The target is a bacterial metal-sulfur cluster assembly factor.

Target sequence: MDTVREALRSVVDPELHLNIVDLGLIYSIKESAPGKVHITMTLTTPGCPVGSAILQAVERVVEQLPGIEEVDVELTFEPRWTPEFITDEGRRFLNML

Starting minibinder: SNYEKKMKNLKIMLYIFYRRLVFRMRNSPHHERSVRDLSEREIDDFLRNFYRFMRDQGVDVSRREKRELKRFLLELIRREQ

Folding the sequences together gives this model.
Amino acid sequence: MDTVREALRSVVDPELHLNIVDLGLIYSIKESAPGKVHITMTLTTPGCPVGSAILQAVERVVEQLPGIEEVDVELTFEPRWTPEFITDEGRRFLNML
Amino acid sequence: SNYEKKMKNLKIMLYIFYRRLVFRMRNSPHHERSVRDLSEREIDDFLRNFYRFMRDQGVDVSRREKRELKRFLLELIRREQ
Repeated sequence: MDTVREALRSVVDPELHLNIVDLGLIYSIKESAPGKVHITMTLTTPGCPVGSAILQAVERVVEQLPGIEEVDVELTFEPRWTPEFITDEGRRFLNML
Repeated sequence: SNYEKKMKNLKIMLYIFYRRLVFRMRNSPHHERSVRDLSEREIDDFLRNFYRFMRDQGVDVSRREKRELKRFLLELIRREQ
């Protein structure tokens, strides 16, 4: 699952220019069976117009990994995203701006 | 302290709203306006929308906090390239 998480760092929020892992948008990554990955994630705000593009990019990036046959991306707002979910790396990036 | 943590989270949320505004203005095919061109009314409308969002999340922003957040936003705008 660490390989999947690292691949997701290539998915960037186009408004914030920060990857979704460092934004704290990935709640869980689970493998239900060999090659079947379930990702639970959120967005910084509900109803974000770029949200569907982010979800599609998550699916695309993960399904391209070796050994992945199926990717299921679940969007949730429970818990609601909070800035406390931003990683230390993400905070350094945002503070530099 | 709870106040310092609240203000830090408010500034991060406001920064997110600000980056979205900048993104929209830069990607508008009809506008080449910078955030530096925003009027006082437009800035106040932006902040009002932000405060409404925070209230919908259960966070009331006090008058003192609003003054600090406006000062913070004006600094972000001044620094915008």

All structures here are computed rather than measured, so every effect on binding is a prediction.

## Trial 1: F23Y

What happens when F23, in the binder's first helix, gains a hydroxyl through F23Y?

Prediction: The variant ranks about level with the starting design, which remains the incumbent. Phenylalanine lies against the target's P14 and E15, while tyrosine keeps E15 and trades P14 for V50. This loop surface seems to accept either ring.

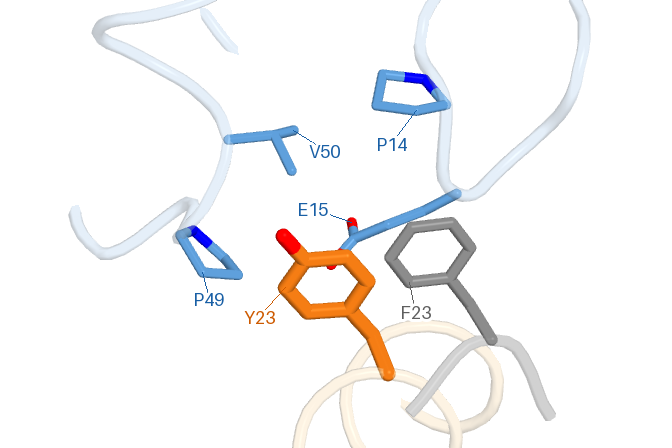
F23Y near target P14, E15, P49 and V50, with the old side chain gray, the new one orange and target residues blue. Throughout, dashed lines are the polar contacts of just the one model drawn; only those that persist from model to model count as bonds in the text.

## Trial 2: I16Y

How does the first helix take an aromatic ring, as in I16Y?

Prediction: It ranks far worse, and the edit is dropped. The binder's I16 nestles against the target's L16 and W81, a natural hydrophobic match. With tyrosine, no reliable bound arrangement emerges, perhaps because the space cannot hold a long, rigid side chain.

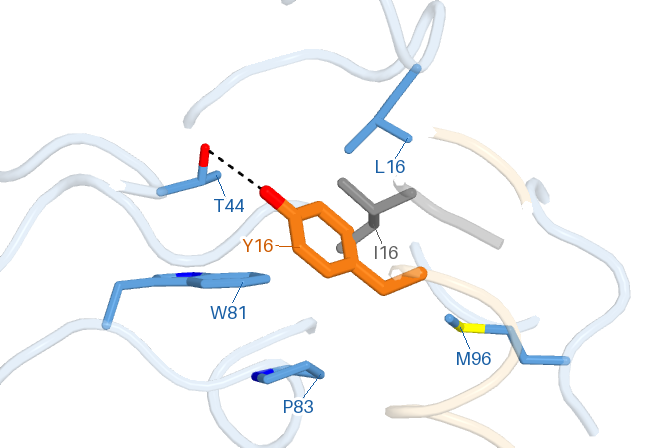
I16Y among target L16, T44, W81, P83 and M96.

## Trial 3: I16M

And what of a flexible side chain at the same position, I16M?

Prediction: Computed binding falls sharply, so isoleucine stays. Methionine is hydrophobic too, yet the complex cannot be modelled with confidence. Both replacements reach farther than isoleucine and lack its β-branch, suggesting that shape matters beside target L16 and W81.

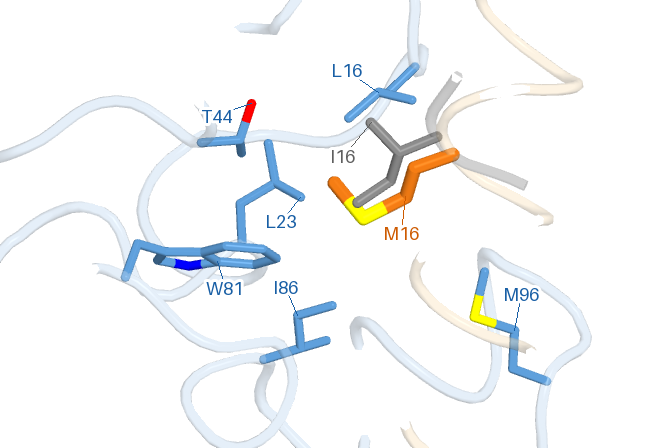
I16M among target L16, T44, W81, I86 and M96.

## Trial 4: F23E

What does exchanging a ring for an acid, F23E, do?

Prediction: The ranking hardly moves, and the incumbent stands. Glutamate loses the contact with target P14 but still rests against E15, despite their shared negative charge. Position 23 is probably exposed enough to tolerate very different chemistry.

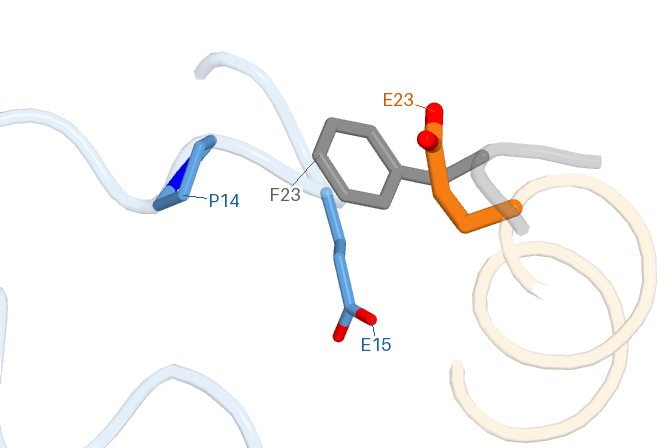
F23E beside target P14 and E15.

## Trial 5: F17S + R19H

How does the first helix fare with the shorter side chains of F17S + R19H?

Prediction: The pair scores far below the incumbent and is discarded. The binder's F17 only grazes target T45, while R19 lies along target L16. The variant has no dependable placement. Lost packing at 19, or lost support for the binder's fold at 17, could each be responsible.

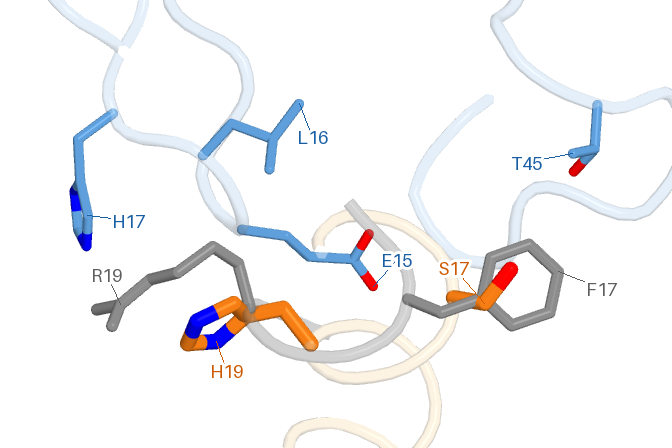
F17S + R19H with target E15, L16, H17 and T45.

## Trial 6: K8R + I16V

What comes of two conservative edits in the first helix, K8R + I16V?

Prediction: They are expected to enhance affinity, and both enter the new incumbent. K8 sits near the like charge of target R91, whereas R8 makes no lasting contact. V16 keeps target L16 but, in this model, lets go of W81.

Elsewhere, the binder's I12 gains target I86, and R19 gains E15. R20 gives up its salt bridge to target E15 and hydrogen bond to T44, and bonds to the backbone of G47. Binder F53 eases off target T45. A shorter, still β-branched residue at 16 may let the helix settle differently, though neither edit is tested alone.

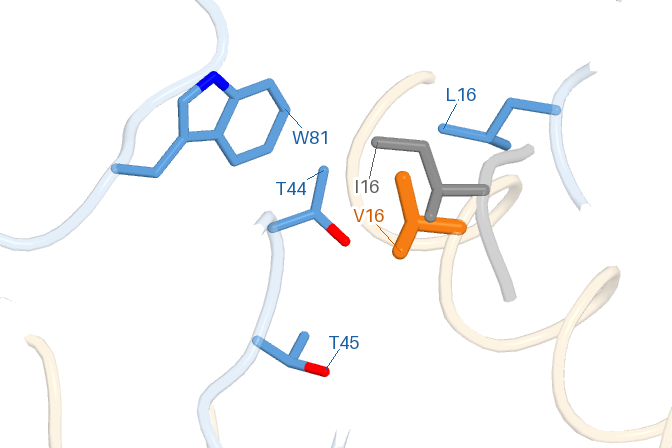
I16V with target L16, T44, T45 and W81.

## Trial 7: N9M + I12W + F53T

Where does N9M + I12W + F53T, spanning the first two helices, leave the design?

Prediction: It ranks much lower, and none of the edits is kept. In the incumbent, N9 touches target P83 and hydrogen-bonds to E84, I12 fits against P83 and I86, and F53 skims T45. The variant's position on the target is uncertain. Tryptophan may crowd the site, but the loss of N9's polar group could also matter.

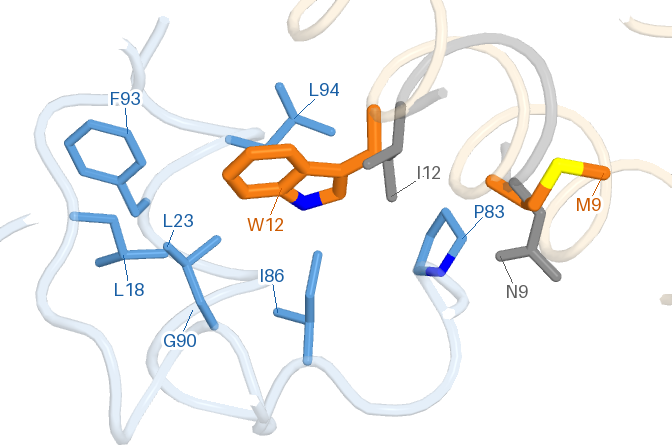
N9M + I12W near target P83, I86, F93 and L94.

## Trial 8: R8L + F17W + F53L

What is the effect of three hydrophobic replacements, R8L + F17W + F53L?

Prediction: Computed binding goes down, and the incumbent holds. L8 only brushes target R91 and N95, and W17 engages T45 no more than phenylalanine does. L53 loses even that light touch on T45, while nearby binder Q57 loses its hydrogen bond and packing with target R80. The second helix's loosened hold may explain the decline.

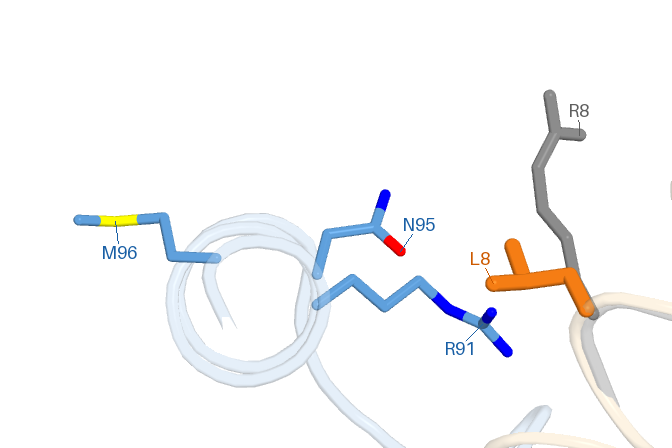
R8L near target R91, N95 and M96.

## Trial 9: R8L + N9I + Y15V

Suppose the first helix takes three aliphatic residues, R8L + N9I + Y15V: what follows?

Prediction: A large drop in rank rules the set out. R8 has no stable partner, but N9 meets target P83 and E84, and Y15 covers target L16 and L97. No convincing complex is found. Isoleucine cannot reproduce the side-chain hydrogen bond to E84, and valine has less reach than tyrosine, so either may contribute.

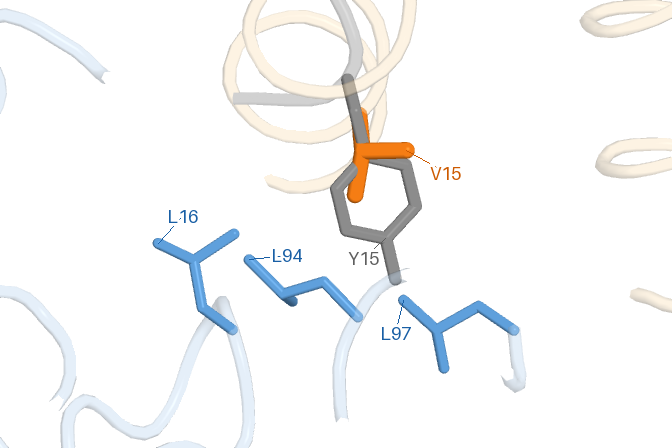
Y15V with target L16, L94 and L97.

## Trial 10: R19H + F72L

How does R19H fare when paired with F72L in the third helix?

Prediction: The pair is expected to reduce affinity greatly and is set aside. R19 spans target E15 and L16, while histidine reaches only E15. Position 72 has no regular contact with the target in either form. Both trials containing R19H fare badly, hinting that arginine's length or charge matters, although F72L could disturb the binder's own core.

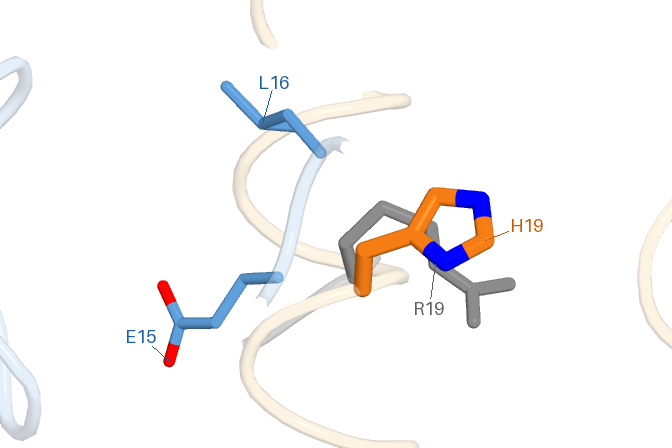
R19H beside target E15 and L16.

## Trial 11: R8A + Y15K + R20Y

What does R8A + Y15K + R20Y, all in the first helix, bring?

Prediction: It scores below the incumbent, which is retained. Position 8 stays clear of the target. K15 leaves target L16, keeps L97 and hydrogen-bonds to the backbone of L94 and L97. Y20 replaces arginine's bonds to target T45 and G47 with bonds to D13 and T44, and lies against E15, C48 and P49.

Binder F17 also gains packing on target T45, and R19 swaps packing on E15 for a salt bridge. These contacts do not readily explain the decline: new hydrogen bonds need not mean a better design.

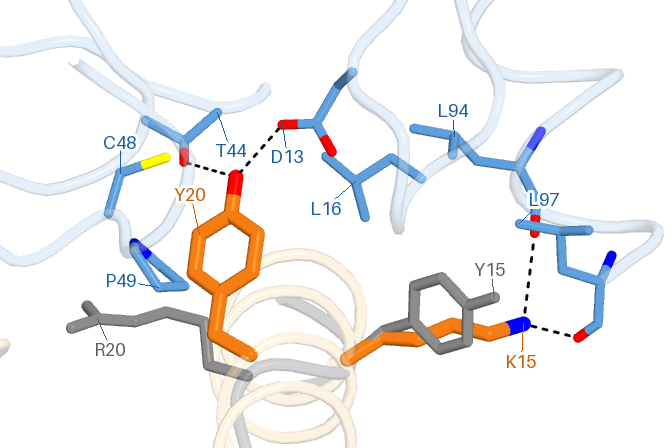
Y15K + R20Y among target D13, L16, T44, C48, P49, L94 and L97.

## Trial 12: I12S + R19E

What results from a small polar residue and a charge reversal, I12S + R19E?

Prediction: This variant ranks far lower and goes no further. Binder I12 normally rests on target P83 and I86, and R19 on E15 and L16; the variant cannot be placed reliably. Serine removes hydrophobic surface and glutamate would put an acid beside E15, both plausible costs.

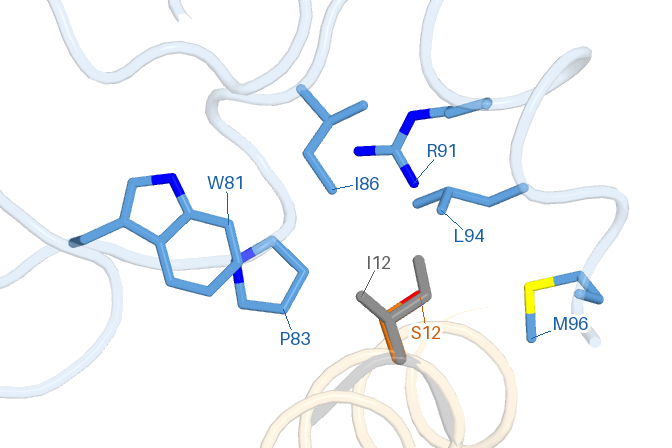
I12S, with the variant laid onto the earlier design's pose, near target W81, P83, I86 and L94.

## Trial 13: R20N

What happens when a long, charged side chain becomes short and neutral in R20N?

Prediction: Computed binding goes up, and N20 is carried forward in the new incumbent. Asparagine preserves the hydrogen bond to target T45 and the packing on P49, but releases G47. The binder's R24 takes over the bond to that backbone, F17 settles onto target T45, and R19 forms a salt bridge with E15. This lone edit earns the credit, plausibly because a compact amide lets its neighbours engage the loops.

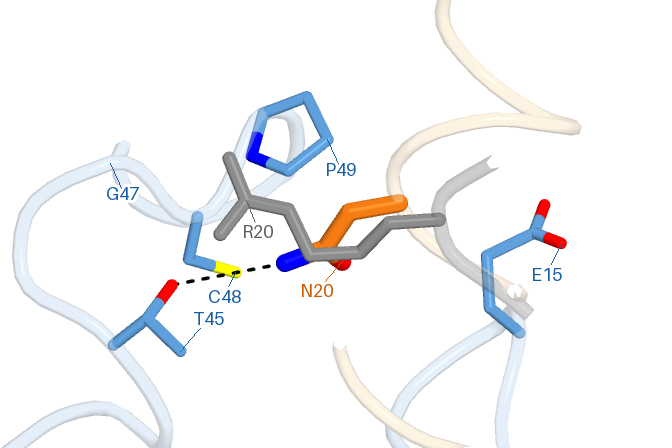
R20N with target E15, T45, G47, C48 and P49.

## Trial 14: R8H + M13K + Y15H

How does the first helix respond to R8H + M13K + Y15H?

Prediction: Its rank falls steeply, leaving the incumbent in place. There, R8 lies near the like charge of target R91, M13 sits on W81 and P83, and Y15 touches L16. The variant yields no trustworthy binding mode. Lysine's charge on that hydrophobic patch is a reasonable suspect, but it is not isolated.

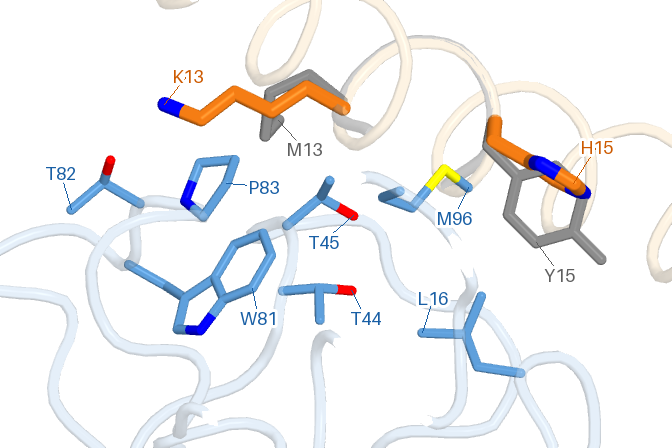
M13K + Y15H, with the variant laid onto the earlier design's pose, near target L16, W81 and P83.

## Trial 15: R8K + R24Q

What changes if two arginines are replaced through R8K + R24Q?

Prediction: Computed binding is essentially unchanged, so both arginines stay. K8 passes lightly by target R91 and N95, and Q24 loses the hydrogen bond to the backbone of target G47. That bond appears dispensable, unless the edit at 8 offsets its loss.

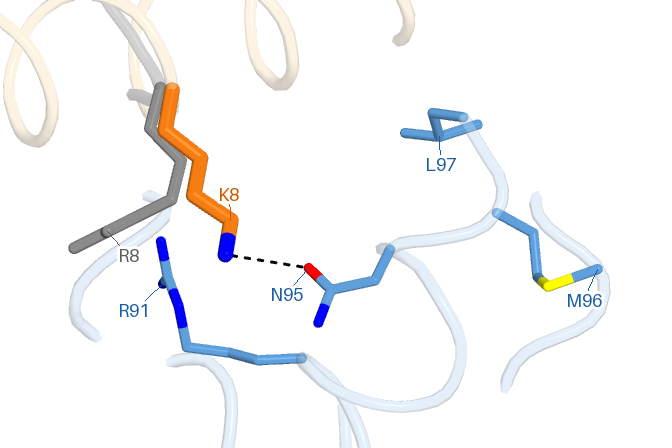
R8K near target R91, N95, M96 and L97.

## Trial 16: F23Y + N27H + F53Y

How does F23Y + N27H + F53Y, across the first two helices, compare?

Prediction: It ranks higher, and all three edits pass into the new incumbent. Y23 covers target E15, P49 and V50 just as phenylalanine does, and position 27 remains off the target. The visible difference is at 53, where a glancing contact with target P46 becomes real packing. That may underlie the gain, especially as F23Y alone was neutral in the starting design, but F53Y is not tested separately.

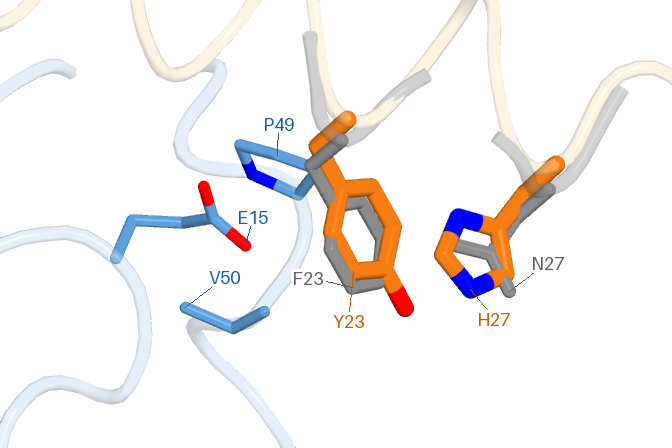
F23Y + N27H with target E15, P49 and V50.

## Trial 17: K11A

What does trimming a lysine from the first helix, K11A, do?

Prediction: The two designs rank about equally, and K11 is retained. Neither lysine nor alanine contacts the target consistently, so the interface probably has little to gain or lose here.

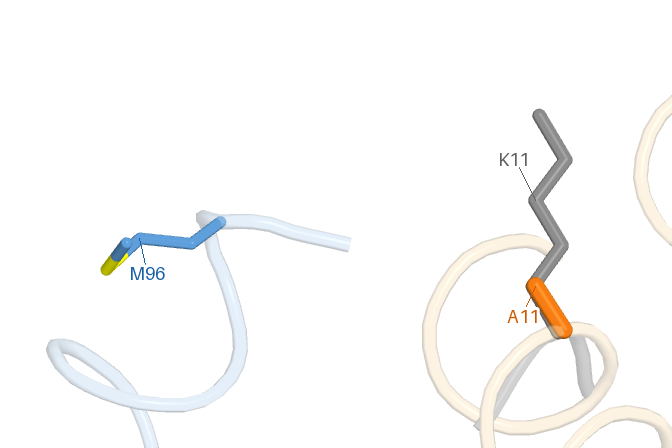
K11A with target M96.

## Trial 18: I12E + Y15F + N20D

What follows from adding two acids and removing a hydroxyl in I12E + Y15F + N20D?

Prediction: The set is expected to reduce affinity sharply and is not adopted. The incumbent's I12 meets target P83 and I86, Y15 meets L16, and N20 engages T45 and P49. The variant's placement is unresolved. Glutamate would bring charge to a hydrophobic patch, and aspartate lacks asparagine's hydrogen-bond donor; either could be costly.

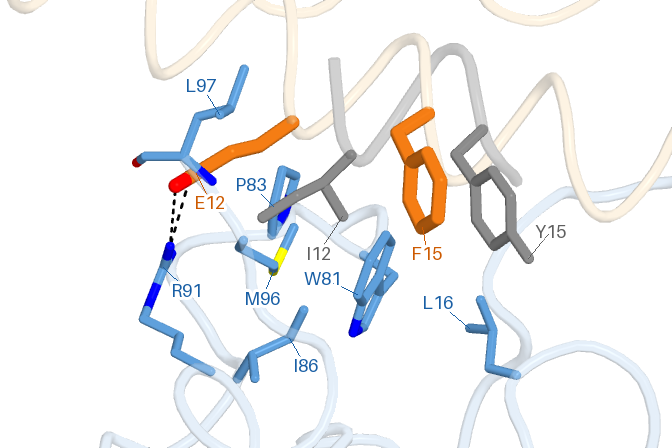
I12E + Y15F near target L16, W81, P83, I86 and L97.

## Trial 19: N9G + I12L

What about removing one side chain and reshaping another with N9G + I12L?

Prediction: The variant scores well below the incumbent, a large loss, and is dropped. Binder N9 and I12 both lean on target P83, with I12 also reaching I86. No credible complex emerges after the edits. Glycine removes packing and may loosen the helix, while leucine branches differently from isoleucine; their effects cannot be separated.

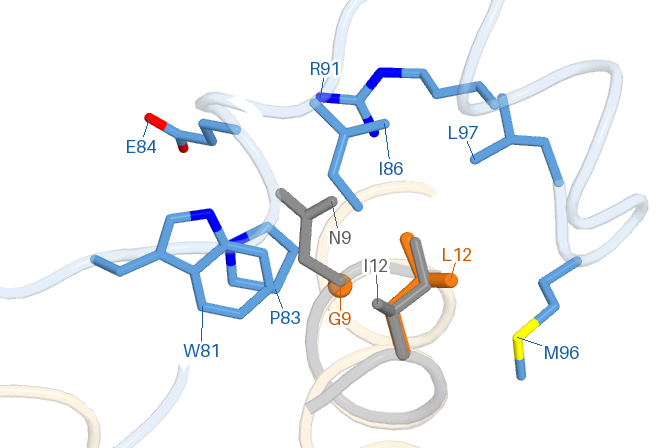
N9G + I12L near target W81, P83, E84 and I86.

## The resulting design

The best design comes from trial 16 and carries K8R + I16V + R20N + F23Y + N27H + F53Y. It ranks far better than the start, and its interface is predicted with confidence.

Final sequence: SNYEKKMRNLKIMLYVFYRNLVYRMRHSPHHERSVRDLSEREIDDFLRNFYRYMRDQGVDVSRREKRELKRFLLELIRREQ

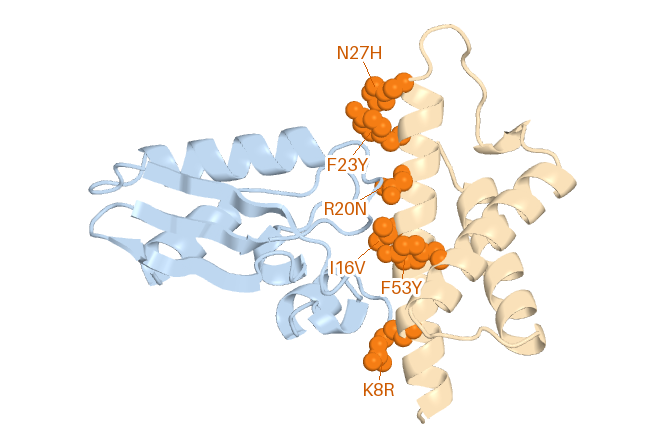
The final complex, with the target pale blue, the binder pale orange and side chains that differ from the start as orange spheres.

## What this target wants from a binder

The predictions favor a first helix that lays closely fitted hydrophobic side chains on the target: I12 on P83 and I86, M13 on W81 and P83, and Y15 on L16, with N9 flanking P83. Binder position 16, which meets target L16, T44 and W81 in the final model, suits a compact, β-branched residue such as valine.

Toward the target's loops, the models prefer arginine at 19 to pair with E15, and a short, neutral amide at 20 to hydrogen-bond to T45, with F17 packed alongside. From the second helix, Y53 rests on target P46 and Q57 on R80. Binder positions 11 and 23 look tolerant, and 8 and 24 may be too.

The clearest things to avoid are tyrosine and methionine at 16. Every variant altering 9, 12, 13, 15 or 19 also ranks lower, though always with other edits present. Keeping those residues, and keeping charge off the target's W81, P83 and I86 patch, is the course the predictions favor.